Target, thioredoxin from Taeniidae: MSGEPSTTAVRHVDAEGLKRVLGDNRLVVINFCAPWCGPCRLLAPKVEQLAKQHQDIIFVKVDIDECEEVSAQYNVSALPTLIAVRNGHIVGRVVGASEADLQQMVNANRDQC

Starting binder, a 68-residue minibinder: GEEEEEEERARRDFRRQKRFSRRVVRREGIESEEEAFRYFARNSKLEPGDEEEIRILREVLRDVFRER

Here is the predicted structure of the unmutated complex.
């Protein structure tokens, strides 16, 4: 349980948890979602798949009902919205439940050191 | 029972979606229910087959604009 997800690779974080994660130098993919969002539920398996495939990337989910100020800070105006951040900079944004767009954002921004 | 739990969850979810939608409507300066529907449907990439999601969205937005 030491900071690892229990049975899922995507970590559910609050605002403080997100701040800590964003201090890491790895790519962070933030899935802004809500339990009432049908398209969010449809996309969730793909996000989990990517999280398991790319253990060098930090995948988190933020419930916009729990973290309204964070969702406003990132200009979240539709769900799901997934935002890729590296070194304090937004490097990608996917709005809506598009598995293809999400895959492309991850592929374009993953660390190739 | 199970039906009562489902109804309570549905009411909670409706309230939460309304809160989110009202915040976005205000932030984006959306002035009508129909403008809001087009905004959310497009940006959430809702498809015609998403009938239940569309129905709920319309009900949510009706309340948002009625309460303004």

The site lies around the target's redox-active motif and includes Trp36 to Leu42, Ile64 to Glu68, Asn75 to Pro80, and Val95 to Asp101. The binder's first helix lies against target Trp36 and Glu68, its second helix meets Ser77, the following loop reaches Val95, Gly96 and Asp101, and its third helix touches Pro39. All structures and binding effects described here are computed, not measured. Replacements are always in the binder, and each mutant is built on and compared with the template, the best design up to that point.

The first mutant changes lysine 45 to arginine. This loop lysine packs against target Val95 and Gly96, hydrogen-bonds to the Val95 backbone and forms a salt bridge with Asp101. The predicted verdict is a gain, and the mutant becomes the template. Arg45 keeps both polar contacts and packs against Gly96 and Ser98, while binder Asn43 gains contact with target Ala78. The broader guanidinium group may fit this surface somewhat better.

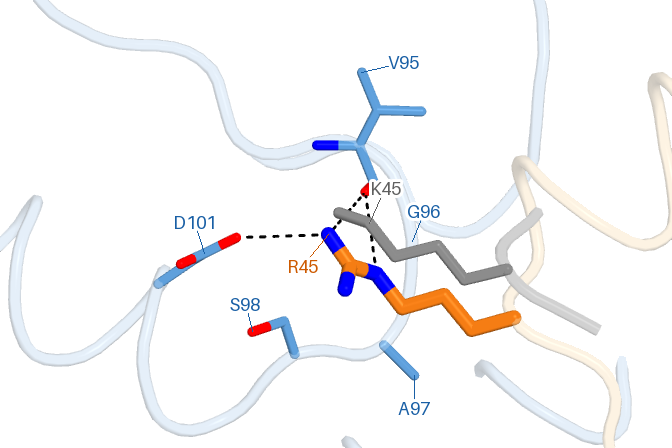
Lysine 45 to arginine near target Val95 to Ser98 and Asp101, with the old side chain gray, the new one orange and target residues blue. Here and below, any dashes link polar atoms that lie close in one sampled model; the text follows the consensus of the predictions, so the two can differ.

Next is glutamate 53 to aspartate, in the third helix, where the glutamate only grazes target Gly38. Predicted affinity rises, and the replacement is carried forward. Asp53 lightly touches Gly38 and Arg41. Binder Tyr39 and Ser44 gain hydrogen bonds to the backbones of target Ser77 and Ala97, respectively, while Arg45 loses its bond to Val95. The shorter acid may let the binder settle differently.

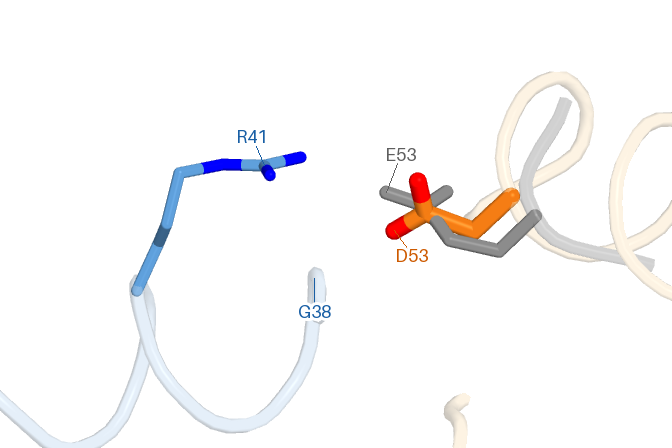
Glutamate 53 to aspartate, with target Gly38 and Arg41.

Arginine 45 to tryptophan replaces the residue that lies against target Gly96 and pairs with Asp101. Modelled engagement of the target wanes sharply. Trp45 merely brushes Pro39 and Leu79. Binder Arg27 and Glu28 gain hydrogen bonds to target Ser77, but Tyr39 loses one, and the backbone bonds from Asn43 to target Gly96 and from Ser44 to target Ala97 disappear. A rigid, bulky ring probably cannot lie where a flexible chain does.

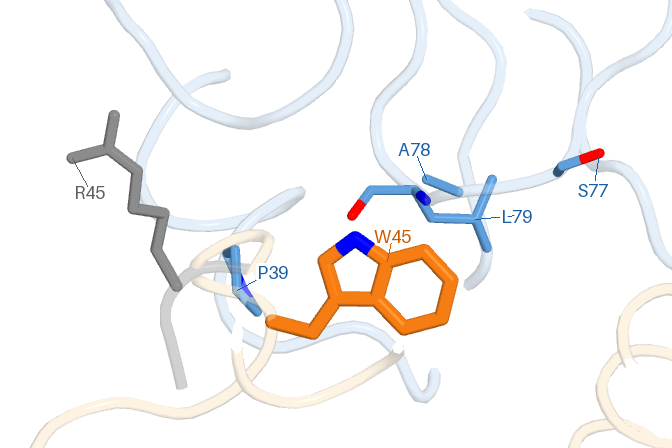
Arginine 45 to tryptophan, with the old binder laid onto the new pose and target Pro39 and Ser77 to Leu79 drawn.

Asparagine 43 to aspartate alters a second-helix residue whose backbone hydrogen-bonds to that of target Gly96. The replacement makes predicted binding much weaker. Asp43 only skims Ala78, Val95 and Gly96, and the bond between binder Ser44 and target Ala97 also goes. A charge may be costly to bury against this largely nonpolar patch, disturbing the backbone pairing.

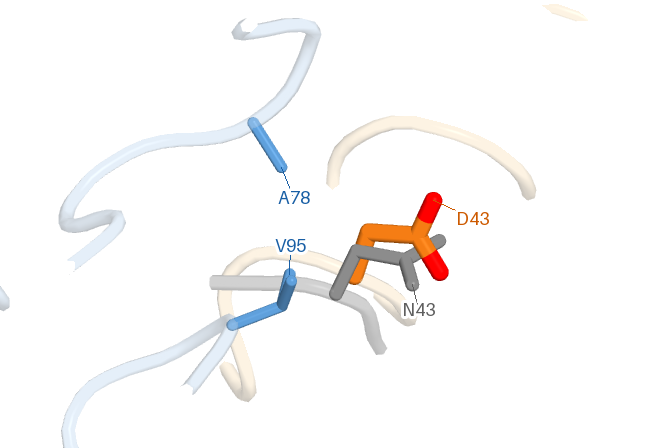
Asparagine 43 to aspartate, with target Ala78 and Val95.

Glutamine 17 to glutamate changes a first-helix residue resting on target Trp36. With this replacement, the binder's hold is expected to loosen greatly. Glu17 still rests on Trp36, and binder Arg45 gains a hydrogen bond to target Ser98, so the contacts do not explain the loss.

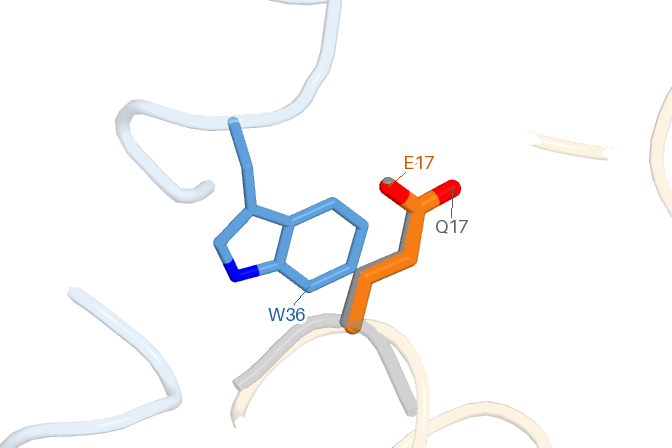
Glutamine 17 to glutamate, with target Trp36.

The binder is next changed by serine 21 to histidine, at a first-helix position with no stable target contact. A large impairment of binding is predicted. His21 reaches target Trp36 and binder Arg45 regains its bond to Val95, but Phe20 and Tyr39 lose contacts with target Ser77, and Ser44 its bond to Ala97. The larger side chain may wedge the binder out of position.

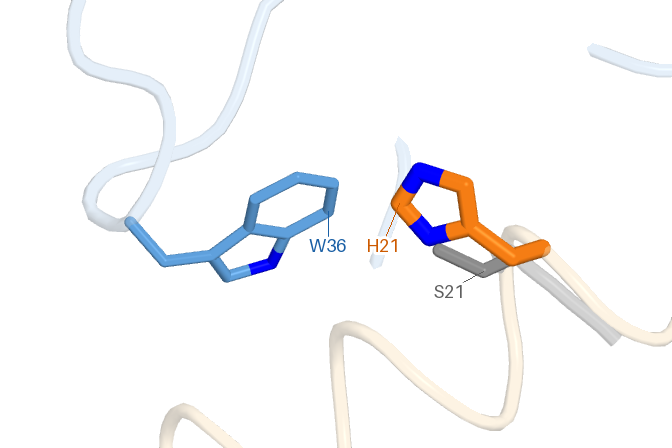
Serine 21 to histidine, with target Trp36.

Glutamine 17 to phenylalanine puts an aromatic ring in place of the amide lying on target Trp36. The computed verdict is a heavy loss. The mutant cannot be placed reliably on the target, so there is no evidence that the two rings stack.

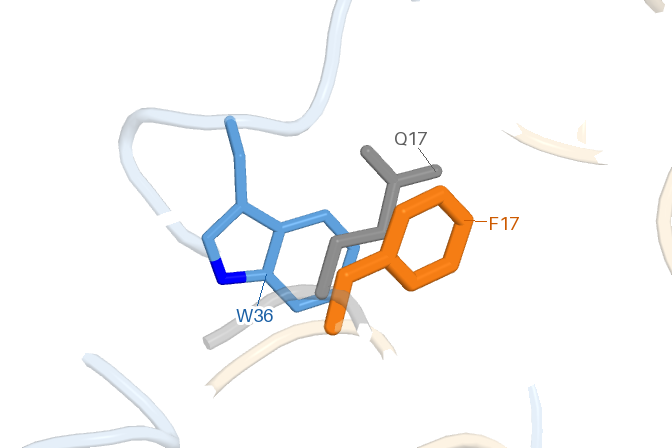
Glutamine 17 to phenylalanine, with target Trp36.

Arginine 45 to lysine restores the starting residue where arginine contacts target Gly96 and Asp101. Predicted affinity is about level, and the template keeps arginine. Lys45 lacks the salt bridge but hydrogen-bonds to the Val95 backbone and lies along Gly96 to Ser98. These contacts may compensate, and arginine's earlier advantage appears to depend on context.

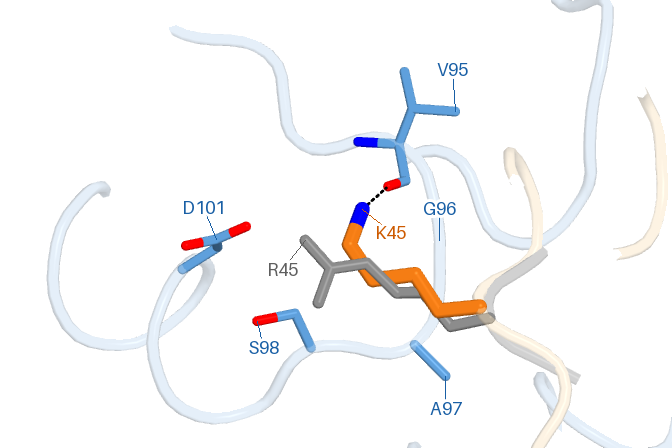
Arginine 45 to lysine, with target Val95 to Ser98 and Asp101.

Glutamine 17 to arginine places a long cationic chain at the contact with target Trp36. Modelled engagement falls steeply. Arg17 packs on Trp36 and hydrogen-bonds to its backbone, but binder Tyr39, Asn43 and Ser44 lose their bonds to the backbones of target Ser77, Gly96 and Ala97. The local gain seems to come at the expense of the second helix's fit.

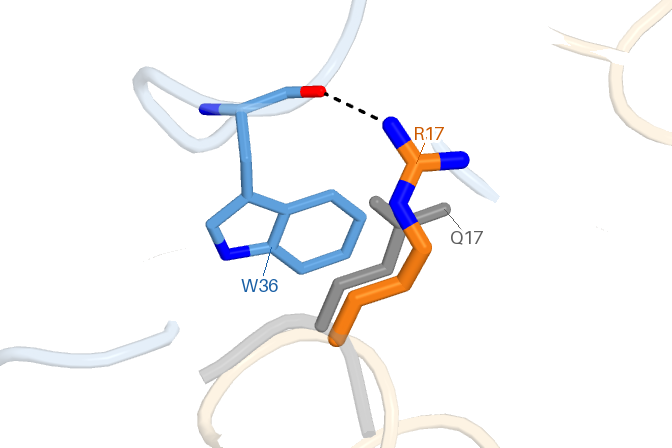
Glutamine 17 to arginine, with target Trp36.

The next mutant combines glutamine 17 to glutamate with aspartate 50 to methionine. Gln17 rests on target Trp36, while Asp50, in the loop, scarcely reaches target Leu42. Together they make predicted binding stronger, and both enter the template. Glu17 stays on Trp36, and Met50 packs against Gly38, Pro39 and Leu42. Because Glu17 alone is strongly unfavorable, the recovery points to methionine, whose flexible nonpolar chain likely suits this hydrophobic patch better than a carboxylate. Met50 is not tested without Glu17.

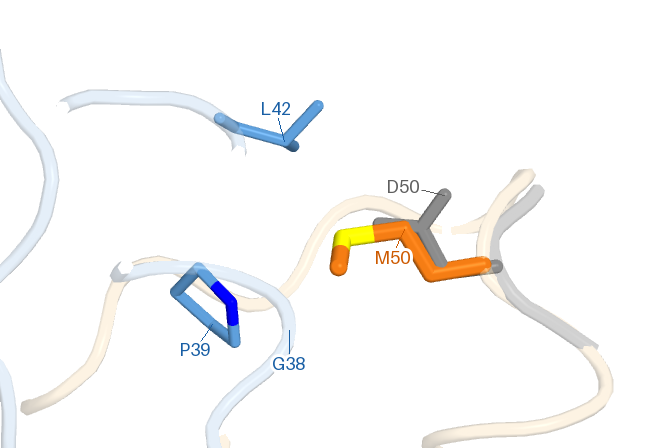
Aspartate 50 to methionine, with target Gly38, Pro39 and Leu42.

Glutamate 2 to glycine removes a side chain at the start of the first helix that makes no lasting target contact. The binder's hold is expected to stay about the same, and the template stands. Gly2 also lies away from the target, probably too far to matter.

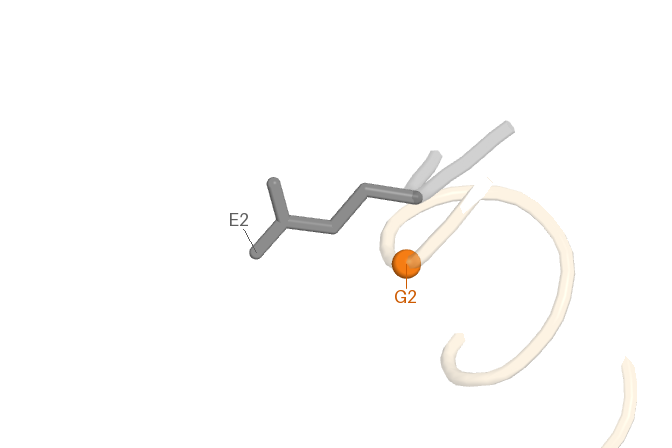
Glutamate 2 to glycine, with no target residue close enough to draw.

The binder is then changed by glutamate 31 to arginine and asparagine 43 to aspartate. Glu31 is a loop residue off the interface, and Asn43 pairs with the backbone of target Gly96. Severe impairment is predicted. No dependable binding arrangement emerges, consistent with the earlier effect of Asp43, although this pair cannot separate the two replacements.

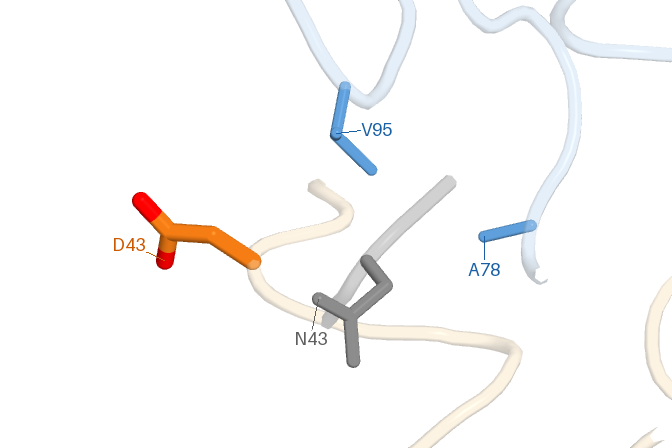
Asparagine 43 to aspartate, with the mutant laid onto the earlier design's pose and target Ala78 and Val95 drawn.

Another mutant carries only glutamate 31 to arginine, at that same noncontacting loop position. The predicted verdict is neutral, and the replacement is not kept. Arg31 stays clear of the target, which implicates Asp43 in the preceding loss.

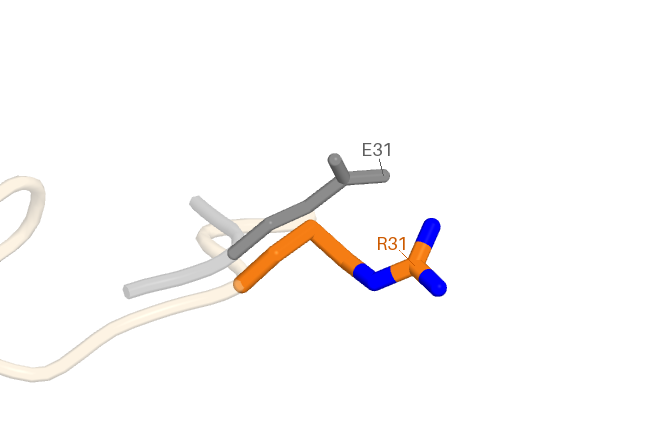
Glutamate 31 to arginine, with no target residue close enough to draw.

Serine 21 to histidine is now paired with asparagine 43 to aspartate. Ser21 has no stable target contact, whereas Asn43 bonds to target Gly96. Predicted affinity drops greatly. His21 again meets Trp36, Asp43 loses steady contact, binder Tyr39 loses its bond to the Ser77 backbone, and Ser44 leaves target Pro39 and Leu79. Each replacement is unfavorable alone, so both may contribute.

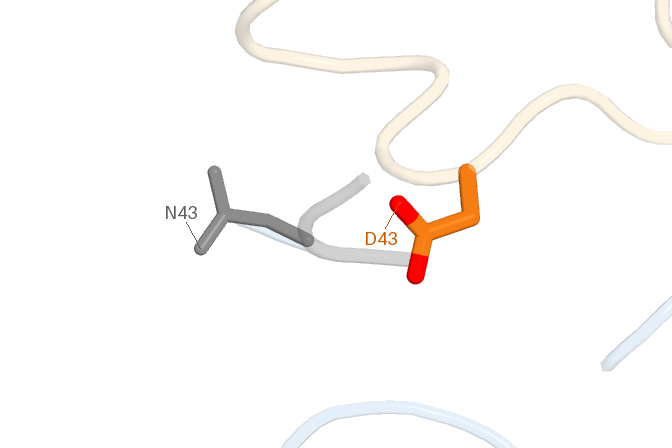
Asparagine 43 to aspartate, with the old binder laid onto the new pose and no target residue close enough to draw.

Phenylalanine 20 to isoleucine alters the first-helix residue nestled among target Trp36, Ile64, Ser77, Ala78 and Leu79. Computed engagement is greatly reduced. The mutant has no well-defined position on the target. A shorter, branched side chain probably cannot fill the space occupied by the flat ring.

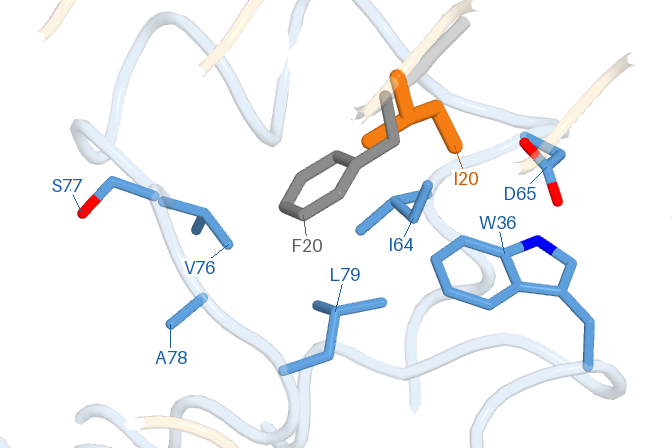
Phenylalanine 20 to isoleucine, with the mutant laid onto the earlier design's pose and target Trp36, Ile64, Asp65 and Val76 to Leu79 drawn.

Alanine 41 to valine enlarges a second-helix residue with no regular target contact. It makes little difference to predicted binding and is not retained. Val41 likewise stays off the target, and the added bulk appears tolerated.

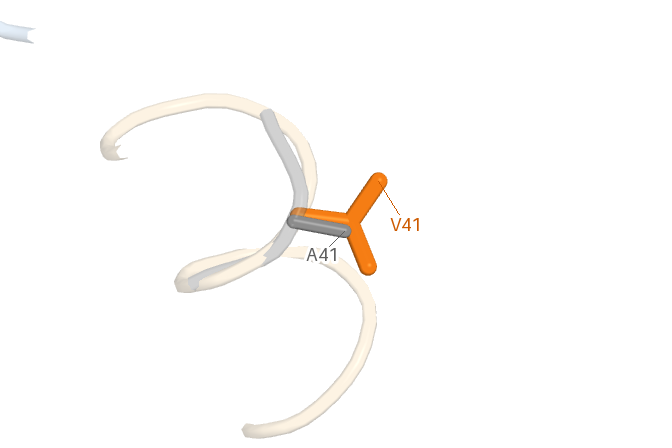
Alanine 41 to valine, with no target residue close enough to draw.

Valine 64 to isoleucine lengthens a third-helix side chain outside the interface. With it, the binder's hold is expected to remain much as before, and the template is unchanged. Binder Ile64 gains no contact, as might be expected for a conservative replacement away from the site.

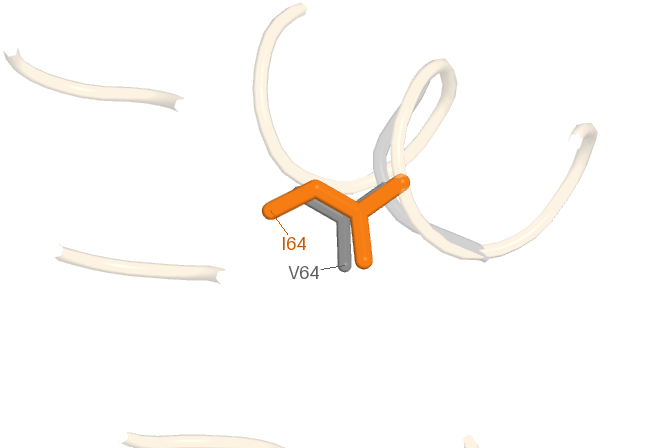
Valine 64 to isoleucine, with no target residue close enough to draw.

A further mutant combines asparagine 43 to aspartate with aspartate 63 to glutamate. Asn43 bonds to the backbone of target Gly96, while Asp63, in the third helix, has no steady partner on the target. Predicted binding is badly impaired. The complex cannot be modelled with confidence. Asp43 is the likelier cause, given its effect alone, but Glu63 is not tested separately.

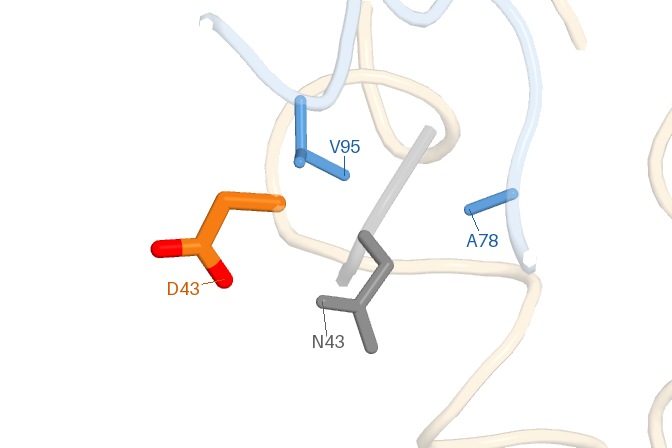
Asparagine 43 to aspartate, with the mutant laid onto the earlier design's pose and target Ala78 and Val95 drawn.

The best design overall carries Glu17, Arg45, Met50 and Asp53. It is predicted to bind far better than the starting binder, with a confidently modelled interface.

Final binder: GEEEEEEERARRDFRREKRFSRRVVRREGIESEEEAFRYFARNSRLEPGMEEDIRILREVLRDVFRER

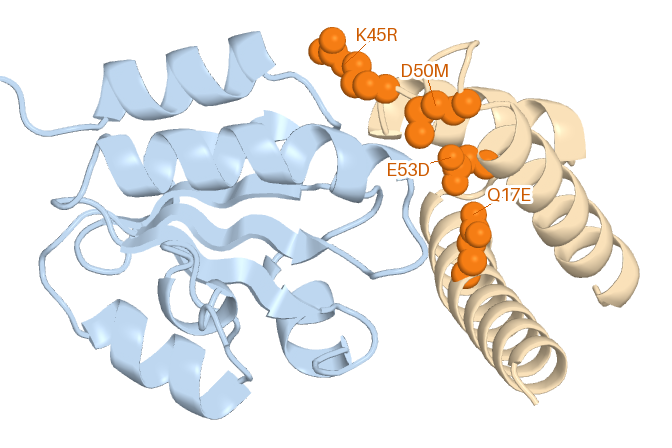
The final complex, with the target pale blue, the binder pale orange and side chains that differ from the start as orange spheres.

For this target, the predictions favor an aromatic anchor, binder Phe20, among target Trp36, Ile64 and Ser77 to Leu79. They also favor a close fit of the second helix, where Tyr39 hydrogen-bonds to target Ser77, neutral Asn43 to the Gly96 backbone, and Ser44 to the backbones of Leu79 and Ala97. Binder position 45 suits a flexible cation, arginine or lysine, along target Gly96 and Ala97. Position 50 suits a nonpolar chain such as methionine, which joins Leu46 on target Pro39 and also covers Leu42. Position 53 suits a short acid, which in the final design pairs with target Arg41. Binder Arg19 and Arg23 form salt bridges with target Glu68, although neither is varied.

The predictions disfavor aspartate at binder position 43, tryptophan at 45, isoleucine at 20 and histidine in place of the small Ser21. Position 17 is sensitive: phenylalanine and arginine fare poorly, and glutamate is favored only in combination with Met50. The single replacements at positions 2, 31, 41 and 64, all off the interface, offer no predicted benefit.